Shaping a nanobody against a HicA family toxin

A glutamate projects from a helix of the target, close to a histidine, a phenylalanine and a tryptophan on neighbouring strands, so that a negative charge sits beside an aromatic surface. The target is a HicA family toxin from a Bacteroidota type II toxin-antitoxin system, and the binder is a nanobody. All structures and binding effects described here are computed estimates, and none has been measured.

Target sequence: MGDLGGPVLTKCWESYLVFKKCRFDRQQGTHHHWKCPDCWRTVTFWGNKKEVPRFHIINNLRNLGVSNGEFNKWVKENCK

Starting nanobody: EVQLVESGGGLVQAGGSLRLSCVASGIDVGTSALAWYRQPPGNERDWVATILNQFTAYADSVKGRFTVSRDNAKNTLYLQMNSLEPEDTATYYCWDKYLNIWGQGTLVTVSS

Structure prediction before any mutation:
């Protein structure tokens, strides 16, 4: 239904994770692992690129119980 | 060269307050992902708080008592610690996530 509104910068994504009260857990190569109170799985993504791959954003939002539309609104308001 | 230098540690009685500073050089505190960690004597280093952009996050054990902040003009990260308890006794470190660089730490001792 809702699609992502555009590319998501890694710094913007990490800001969102801190907003969700997540903490950085560890880095294994290109993969950054974060732990979030609202997520049963570790949030994992490629953190060594300027932008986080779209499939990582979508998968992690699903695990966090957050719609793409809700996330797009947050990005518009907080990542400029 | 990038450096993080903590200060402000000391001996304080339970219920007291203390403000720690982490002065950064070689990076811009305002655009970094910064965190405080602490290492109690004989224990592993534990996460305390993170600041990135306008967002902050805290460990449950310090939520409501500690506040992380920064002063971009002084390129300094702060940790305001209130209602201190003996279990807050630890060496406190600041950490830059993007560079994986630690300060040398500042010791906080909370006596009962």
């Amino acid at each position: 239904m809702g699609d992502l509104g555009g590319p998501v910068l890694t710094k913007c994504w990490e800001s969102y994770l801190v907003f969700k009260k997540c903490r950085f857990d560890r880095q294994q190569g290109t993969h950054h692992h974060w732990k979030c109170p609202d997520c049963w799985r570790t949030v994992t993504f490629w953190g060594n690129k300027k932008e986080v791959p779209r499939f990582h954003i979508i998968n992690n939002l699903r695990n966090l119980g957050v719609s793409n539309g809700e996330f797009n609104k947050w990005v518009k308001e907080n990542c400029k | 060269e990038v450096q993080l230098v903590e200060s402000g540690g000391g001996l304080v009685q339970a219920g007291g307050s203390l403000r720690l500073s982490c002065v950064a050089s070689g990076i811009d505190v305002g655009t970094s992902a910064l965190a405080w960690y602490r290492q109690p004597p004989g224990n592993e280093r534990d996460w305390v708080a993170t600041i990135l952009n306008q967002f902050t996050a805290y460990a449950d054990s310090v939520k409501g008592r500690f506040t992380v902040s920064r002063d971009n003009a002084k390129n300094t990260l702060y940790l305001q610690m209130n209602s201190l308890e003996p279990e807050d006794t630890a060496t406190y470190y600041c950490w830059d996530k993007y560079l994986n660089i630690w300060g040398q730490g500042t010791l906080v001792t909370v006596s009962s």

Numbering is sequential along each chain, without an antibody scheme. The glutamate is target E14, and its aromatic neighbours are F24, H32 and W34. The nanobody's CDR3 faces this group, while CDR2 lies along the helix bearing S15, V18 and F19 and reaches W74 and N78. Below, mutated residues belong to the binder and their contact partners to the target. Each candidate is built on the current lead, initially the starting nanobody.

The first candidate carries Y98→W in CDR3, where the tyrosine rests against K11 and hydrogen-bonds to E14. The predicted consequence is strengthened binding, and it becomes the current lead. Tryptophan keeps the same contacts, so they do not explain the gain, though its broader ring may cover K11 better.

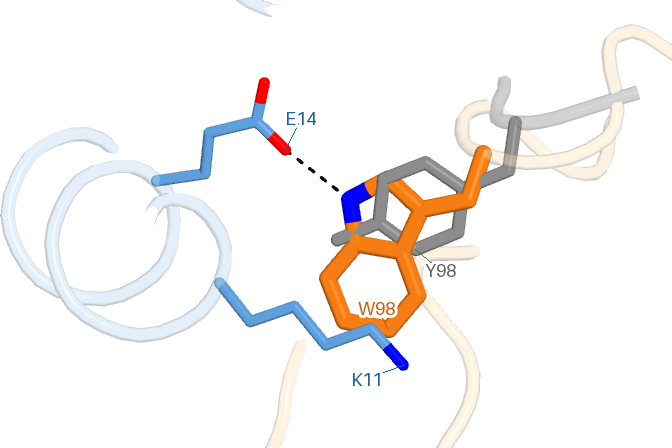
Y98→W beside target K11 and E14, with the old side chain gray, the new one orange and target residues blue. Dashes in these pictures mark polar contacts in a single prediction; the discussion ignores those that don't recur across predictions.

The next candidate combines L52→F and A57→K in CDR2 with W95→R in CDR3. L52 touches E14, S15 and V18, A57 touches K21, and W95 lies against F24. In summary, the prediction is a large setback. No reliable binding arrangement emerges. Crowding, charge repulsion near K21 and loss of an aromatic contact are all plausible, but cannot be separated.

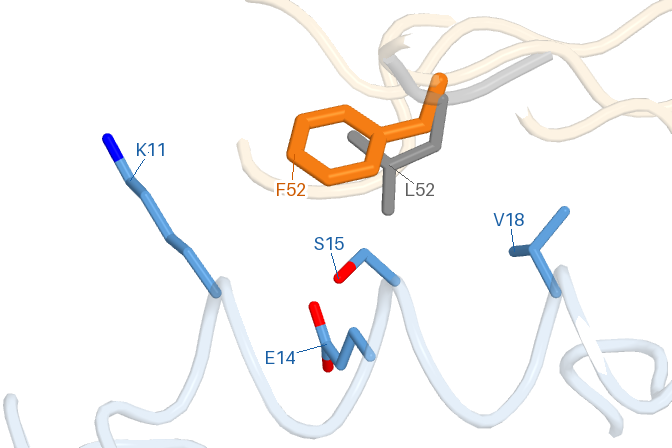
L52→F with target K11, E14, S15 and V18, overlaid on the earlier design's pose.

W95→V alone alters the residue that meets F24. Judged against the current lead, the computed effect on binding is a large reduction. The complex cannot be modelled with confidence, perhaps because valine is too small to replace the indole ring.

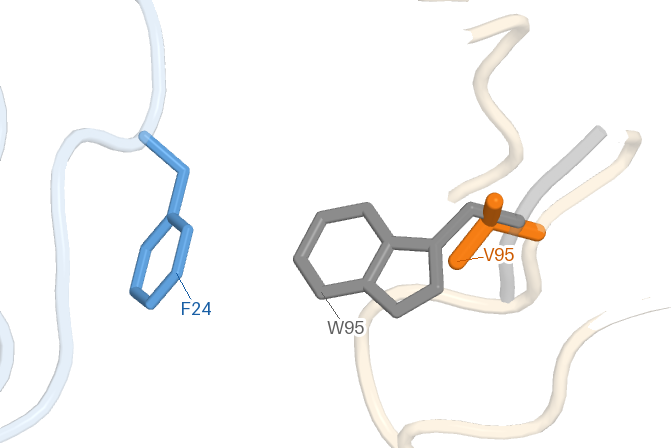
W95→V beside target F24.

T56→R and A57→T change the part of CDR2 beside K21, which forms a backbone hydrogen bond with T56 and touches A57. Given these mutations, the candidate is expected to fall far short of the current lead. Its placement is uncertain. Arginine may be repelled by the lysine, or the branched threonine may crowd it.

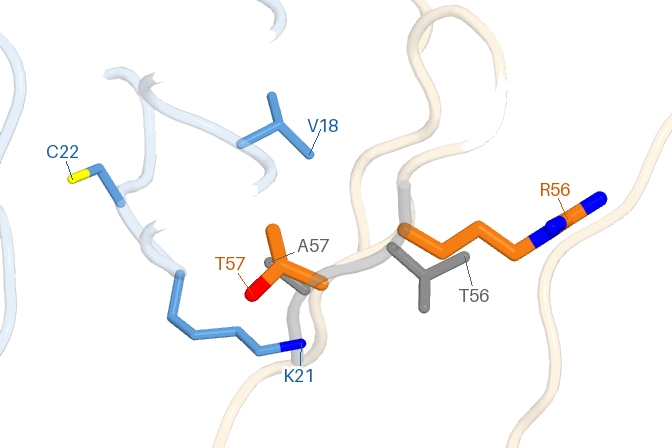
T56→R and A57→T near target V18, K21 and C22.

F55→M replaces the CDR2 ring lodged among S15, V18, F19, W74 and N78. The modelled consequence is greatly weakened binding, with no dependable pose. Methionine is also hydrophobic, which suggests that this pocket needs the shape of a flat ring as well.

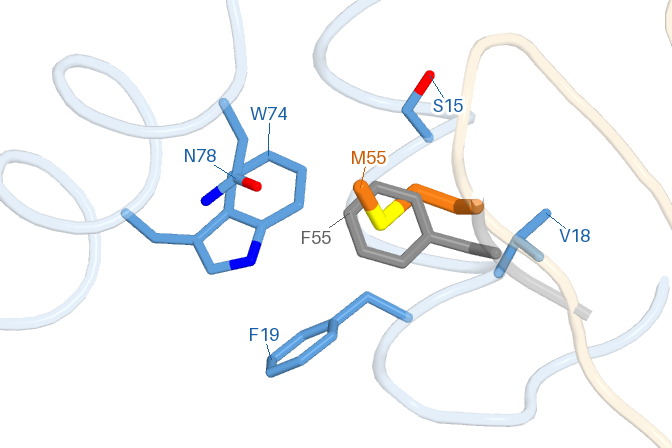
F55→M among target S15, V18, F19, W74 and N78.

W95→M puts a flexible chain in place of the ring against F24. The predicted result is a major setback. Methionine makes no lasting contact with the target, supporting the inference that nonpolar character alone is insufficient here.

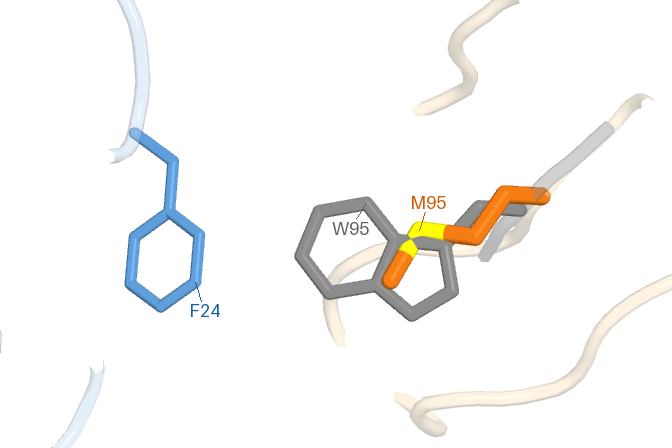
W95→M beside target F24.

K97→S changes a CDR3 lysine that forms a salt bridge with E14, hydrogen-bonds to H32 and lies along F24 and W34. The expected effect is a steep reduction in binding relative to the current lead. No convincing complex forms, probably because serine is too short to span these partners.

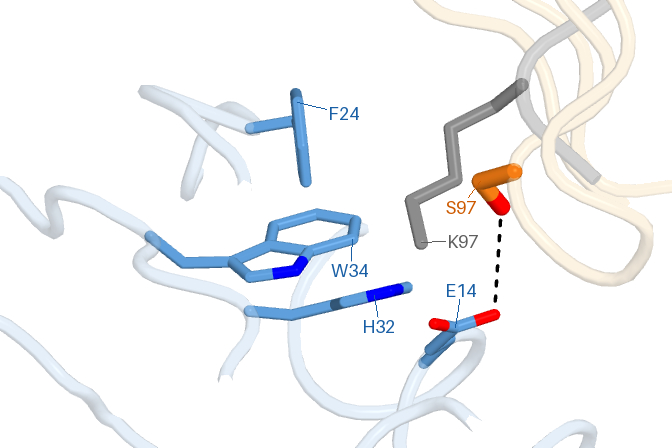
K97→S with target E14, F24, H32 and W34.

Another candidate pairs N53→F, at a CDR2 residue that only grazes S15, with K97→G, at the lysine linking E14 to the aromatic group. It is expected to bind far less well than the current lead, and its pose is unresolved. Losing the lysine could suffice, as the serine result suggests, so the phenylalanine's effect is unknown.

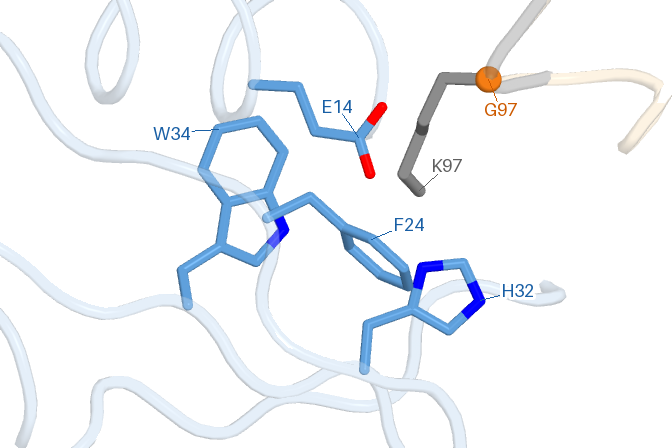
K97→G with target E14, F24, H32 and W34, overlaid on the earlier design's pose.

L52→Q, W95→Y and W98→M arrive together, altering the leucine against E14, S15 and V18, the ring on F24, and the ring beside K11 and E14. The predicted consequence is much weaker binding. Without a trustworthy structure or separate tests, the loss cannot be assigned, although all three mutations give up nonpolar surface.

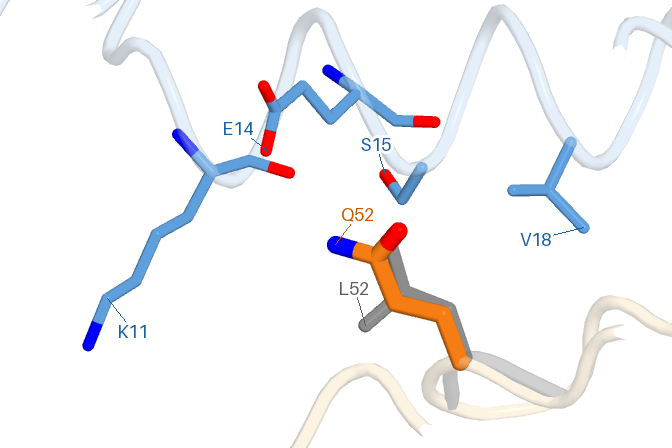
L52→Q with target K11, E14, S15 and V18, overlaid on the earlier design's pose.

D28→T and A33→L change CDR1 residues that have no consistent contact with the target. The computed verdict is an improvement, and both pass into the current lead. T28 remains out of contact, whereas L33 reaches E14 and W34. Leucine plausibly fills a gap beside the tryptophan, but removing the aspartate's charge may also contribute.

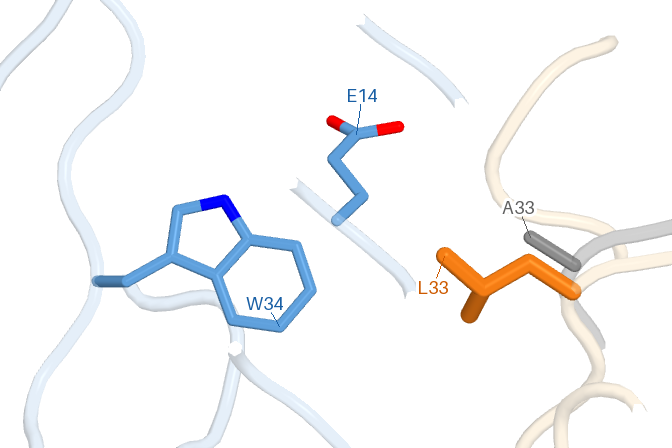
A33→L beside target E14 and W34.

L33→D and N53→L replace that leucine on E14 and W34 and the asparagine brushing S15. Against the current lead, the modelled effect is a large reduction in binding. The nanobody finds no well-defined position. Aspartate would bring like charge close to E14, though N53→L may share the blame.

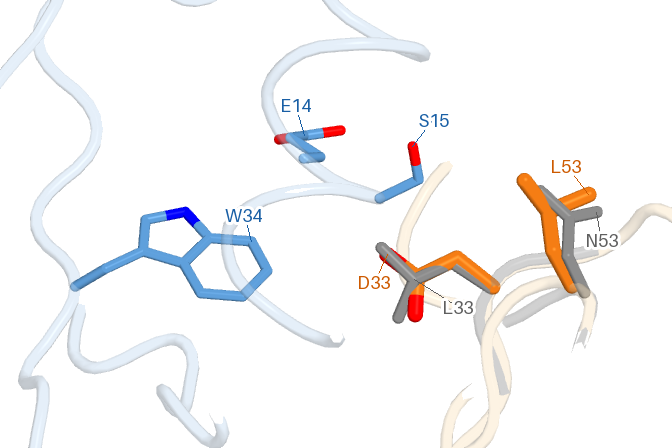
L33→D and N53→L with target E14, S15 and W34, overlaid on the earlier design's pose.

T31→I alters another CDR1 residue with no stable target contact. The candidate is expected to roughly equal the current lead, which is retained. Isoleucine also stays clear of the target, so its added nonpolar surface presumably goes unused.

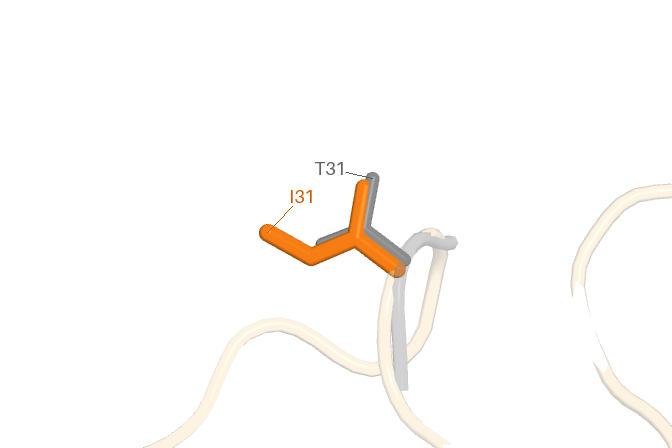
T31→I, with no target residue close enough to be drawn.

F55→Y adds a hydroxyl to the ring touching V18, F19, W74 and N78. The predicted consequence is sharply weakened binding. Tyrosine still contacts V18, F19 and W74 and even forms hydrogen bonds to W74 and N78. These contacts do not explain the loss, but accommodating the hydroxyl may displace the ring or cost more than the bonds return.

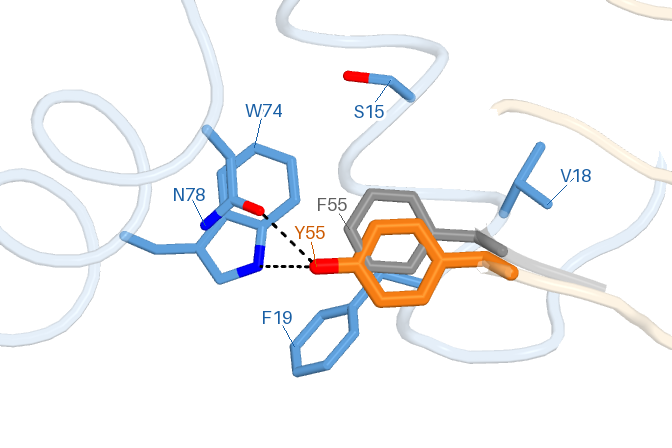
F55→Y among target S15, V18, F19, W74 and N78.

T56→M and W98→Y change the residue with a backbone bond to K21 and the ring that meets K11 and E14. Overall, the prediction is a neutral change, and neither is adopted. Those contacts persist, and binder K97 gains contact with W34. A backbone bond can survive a side-chain swap, although the two mutations may have offsetting effects.

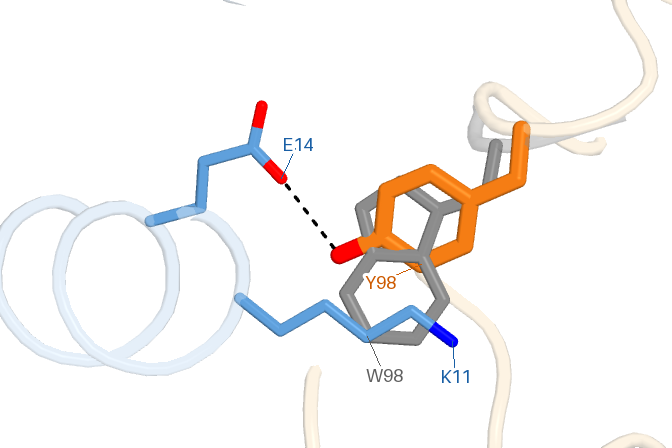
W98→Y beside target K11 and E14.

The next candidate carries L52→V, K97→Y and W98→R. In the current lead, L52 touches S15 and V18, K97 engages E14, F24 and H32, and W98 meets K11 and E14. The computed effect on binding is an improvement, and all three are carried forward. V52 keeps the leucine's contacts. Y97 nestles against E14, F24, H32 and W34, hydrogen-bonding to all but F24, while R98 takes over the salt bridge to E14. Tyrosine appears well suited to this partly aromatic, partly polar surface, but no mutation can be credited alone.

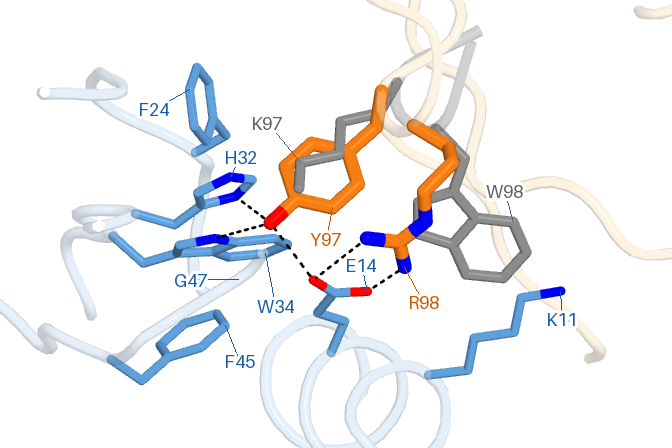
K97→Y and W98→R with target K11, E14, F24, H32, W34, F45 and G47.

F55→D places a charge where the ring meets V18, F19, W74 and N78. The candidate is expected to fall short of the current lead. Aspartate retains V18 and F19 but loses W74 and N78, and is probably too short and polar for the pocket.

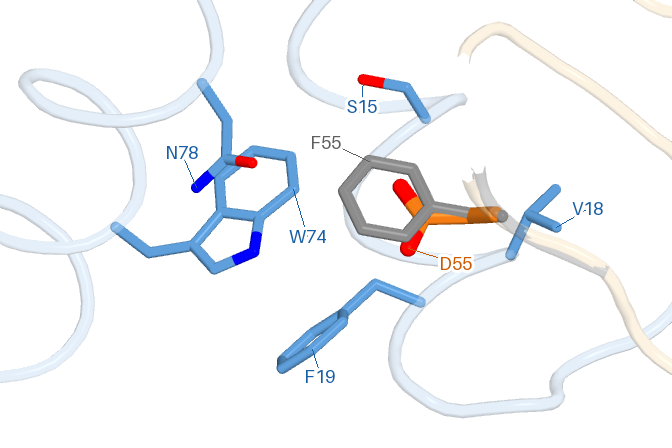
F55→D among target S15, V18, F19, W74 and N78.

R98→Y replaces the arginine paired with E14. The predicted consequence is essentially preserved binding, and the current lead keeps arginine. Tyrosine leans against K11 instead, suggesting that the salt bridge is dispensable when Y97 engages E14.

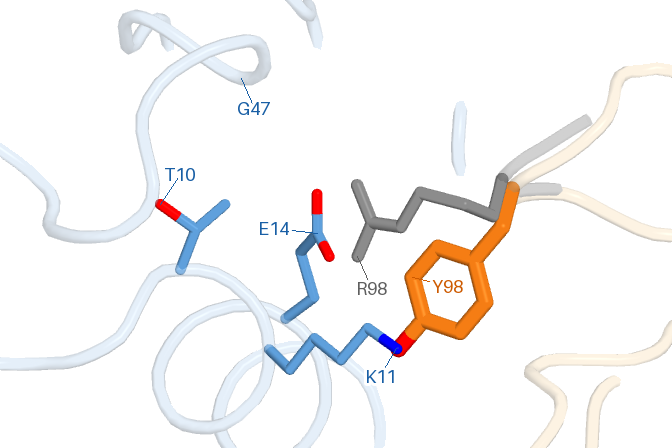
R98→Y near target T10, K11, E14 and G47.

T50→R, F55→D and Y97→Q change the CDR2 threonine against V18, the ring in the F19 and W74 pocket, and the tyrosine spanning E14, F24, H32 and W34. The modelled outcome is a severe setback, with no credible pose. F55→D alone costs less, so crowding by R50, loss of the Y97 ring, or both probably add to the damage.

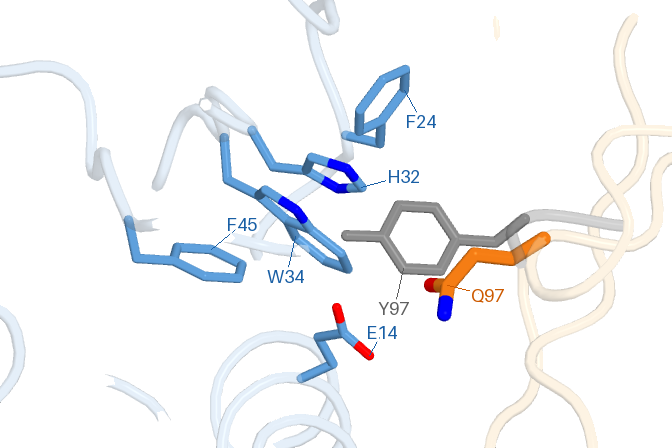
Y97→Q with target E14, F24, H32, W34 and F45, overlaid on the earlier design's pose.

The best design overall differs from the start by D28→T, A33→L, L52→V, K97→Y and Y98→R. It is predicted to bind far better than the starting nanobody, and its interface is modelled with confidence.

Final nanobody: EVQLVESGGGLVQAGGSLRLSCVASGITVGTSLLAWYRQPPGNERDWVATIVNQFTAYADSVKGRFTVSRDNAKNTLYLQMNSLEPEDTATYYCWDYRLNIWGQGTLVTVSS

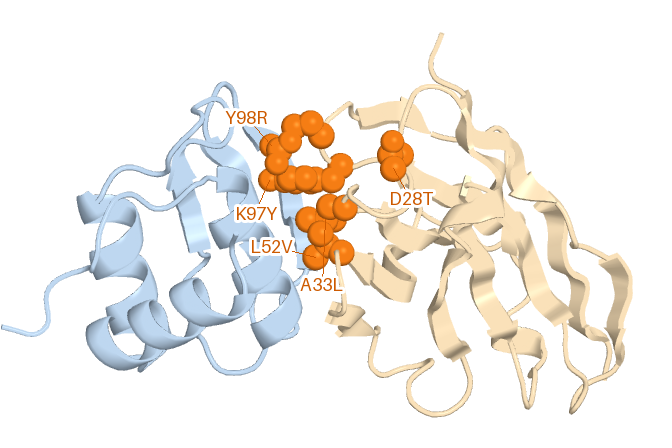
The final complex, with the target pale blue, the binder pale orange and side chains that differ from the start as orange spheres.

The predictions favor a binder anchored by phenylalanine at position 55, in the target's pocket of V18, F19, W74 and N78, and by tryptophan at 95, against F24. Position 97 needs a long side chain that reaches both E14 and the aromatic group, with tyrosine in the best design. Around these anchors, the favored arrangement has L33 against the target's V18 and W34, compact T50 and V52 along the helix, and T56 and A57 beside K21. Framework W47 meets the target's R23, and Q54 hydrogen-bonds to its N78, though neither binder residue is varied. Position 98 is more permissive, accepting an aromatic ring near K11 or an arginine paired with E14.

The predictions argue against shortening residue 97, putting aliphatic chains at 95, or making even conservative changes at 55. Less certainly, because the evidence comes from combined mutations, they disfavor negative charge beside the target's E14 and positive charge beside its K21.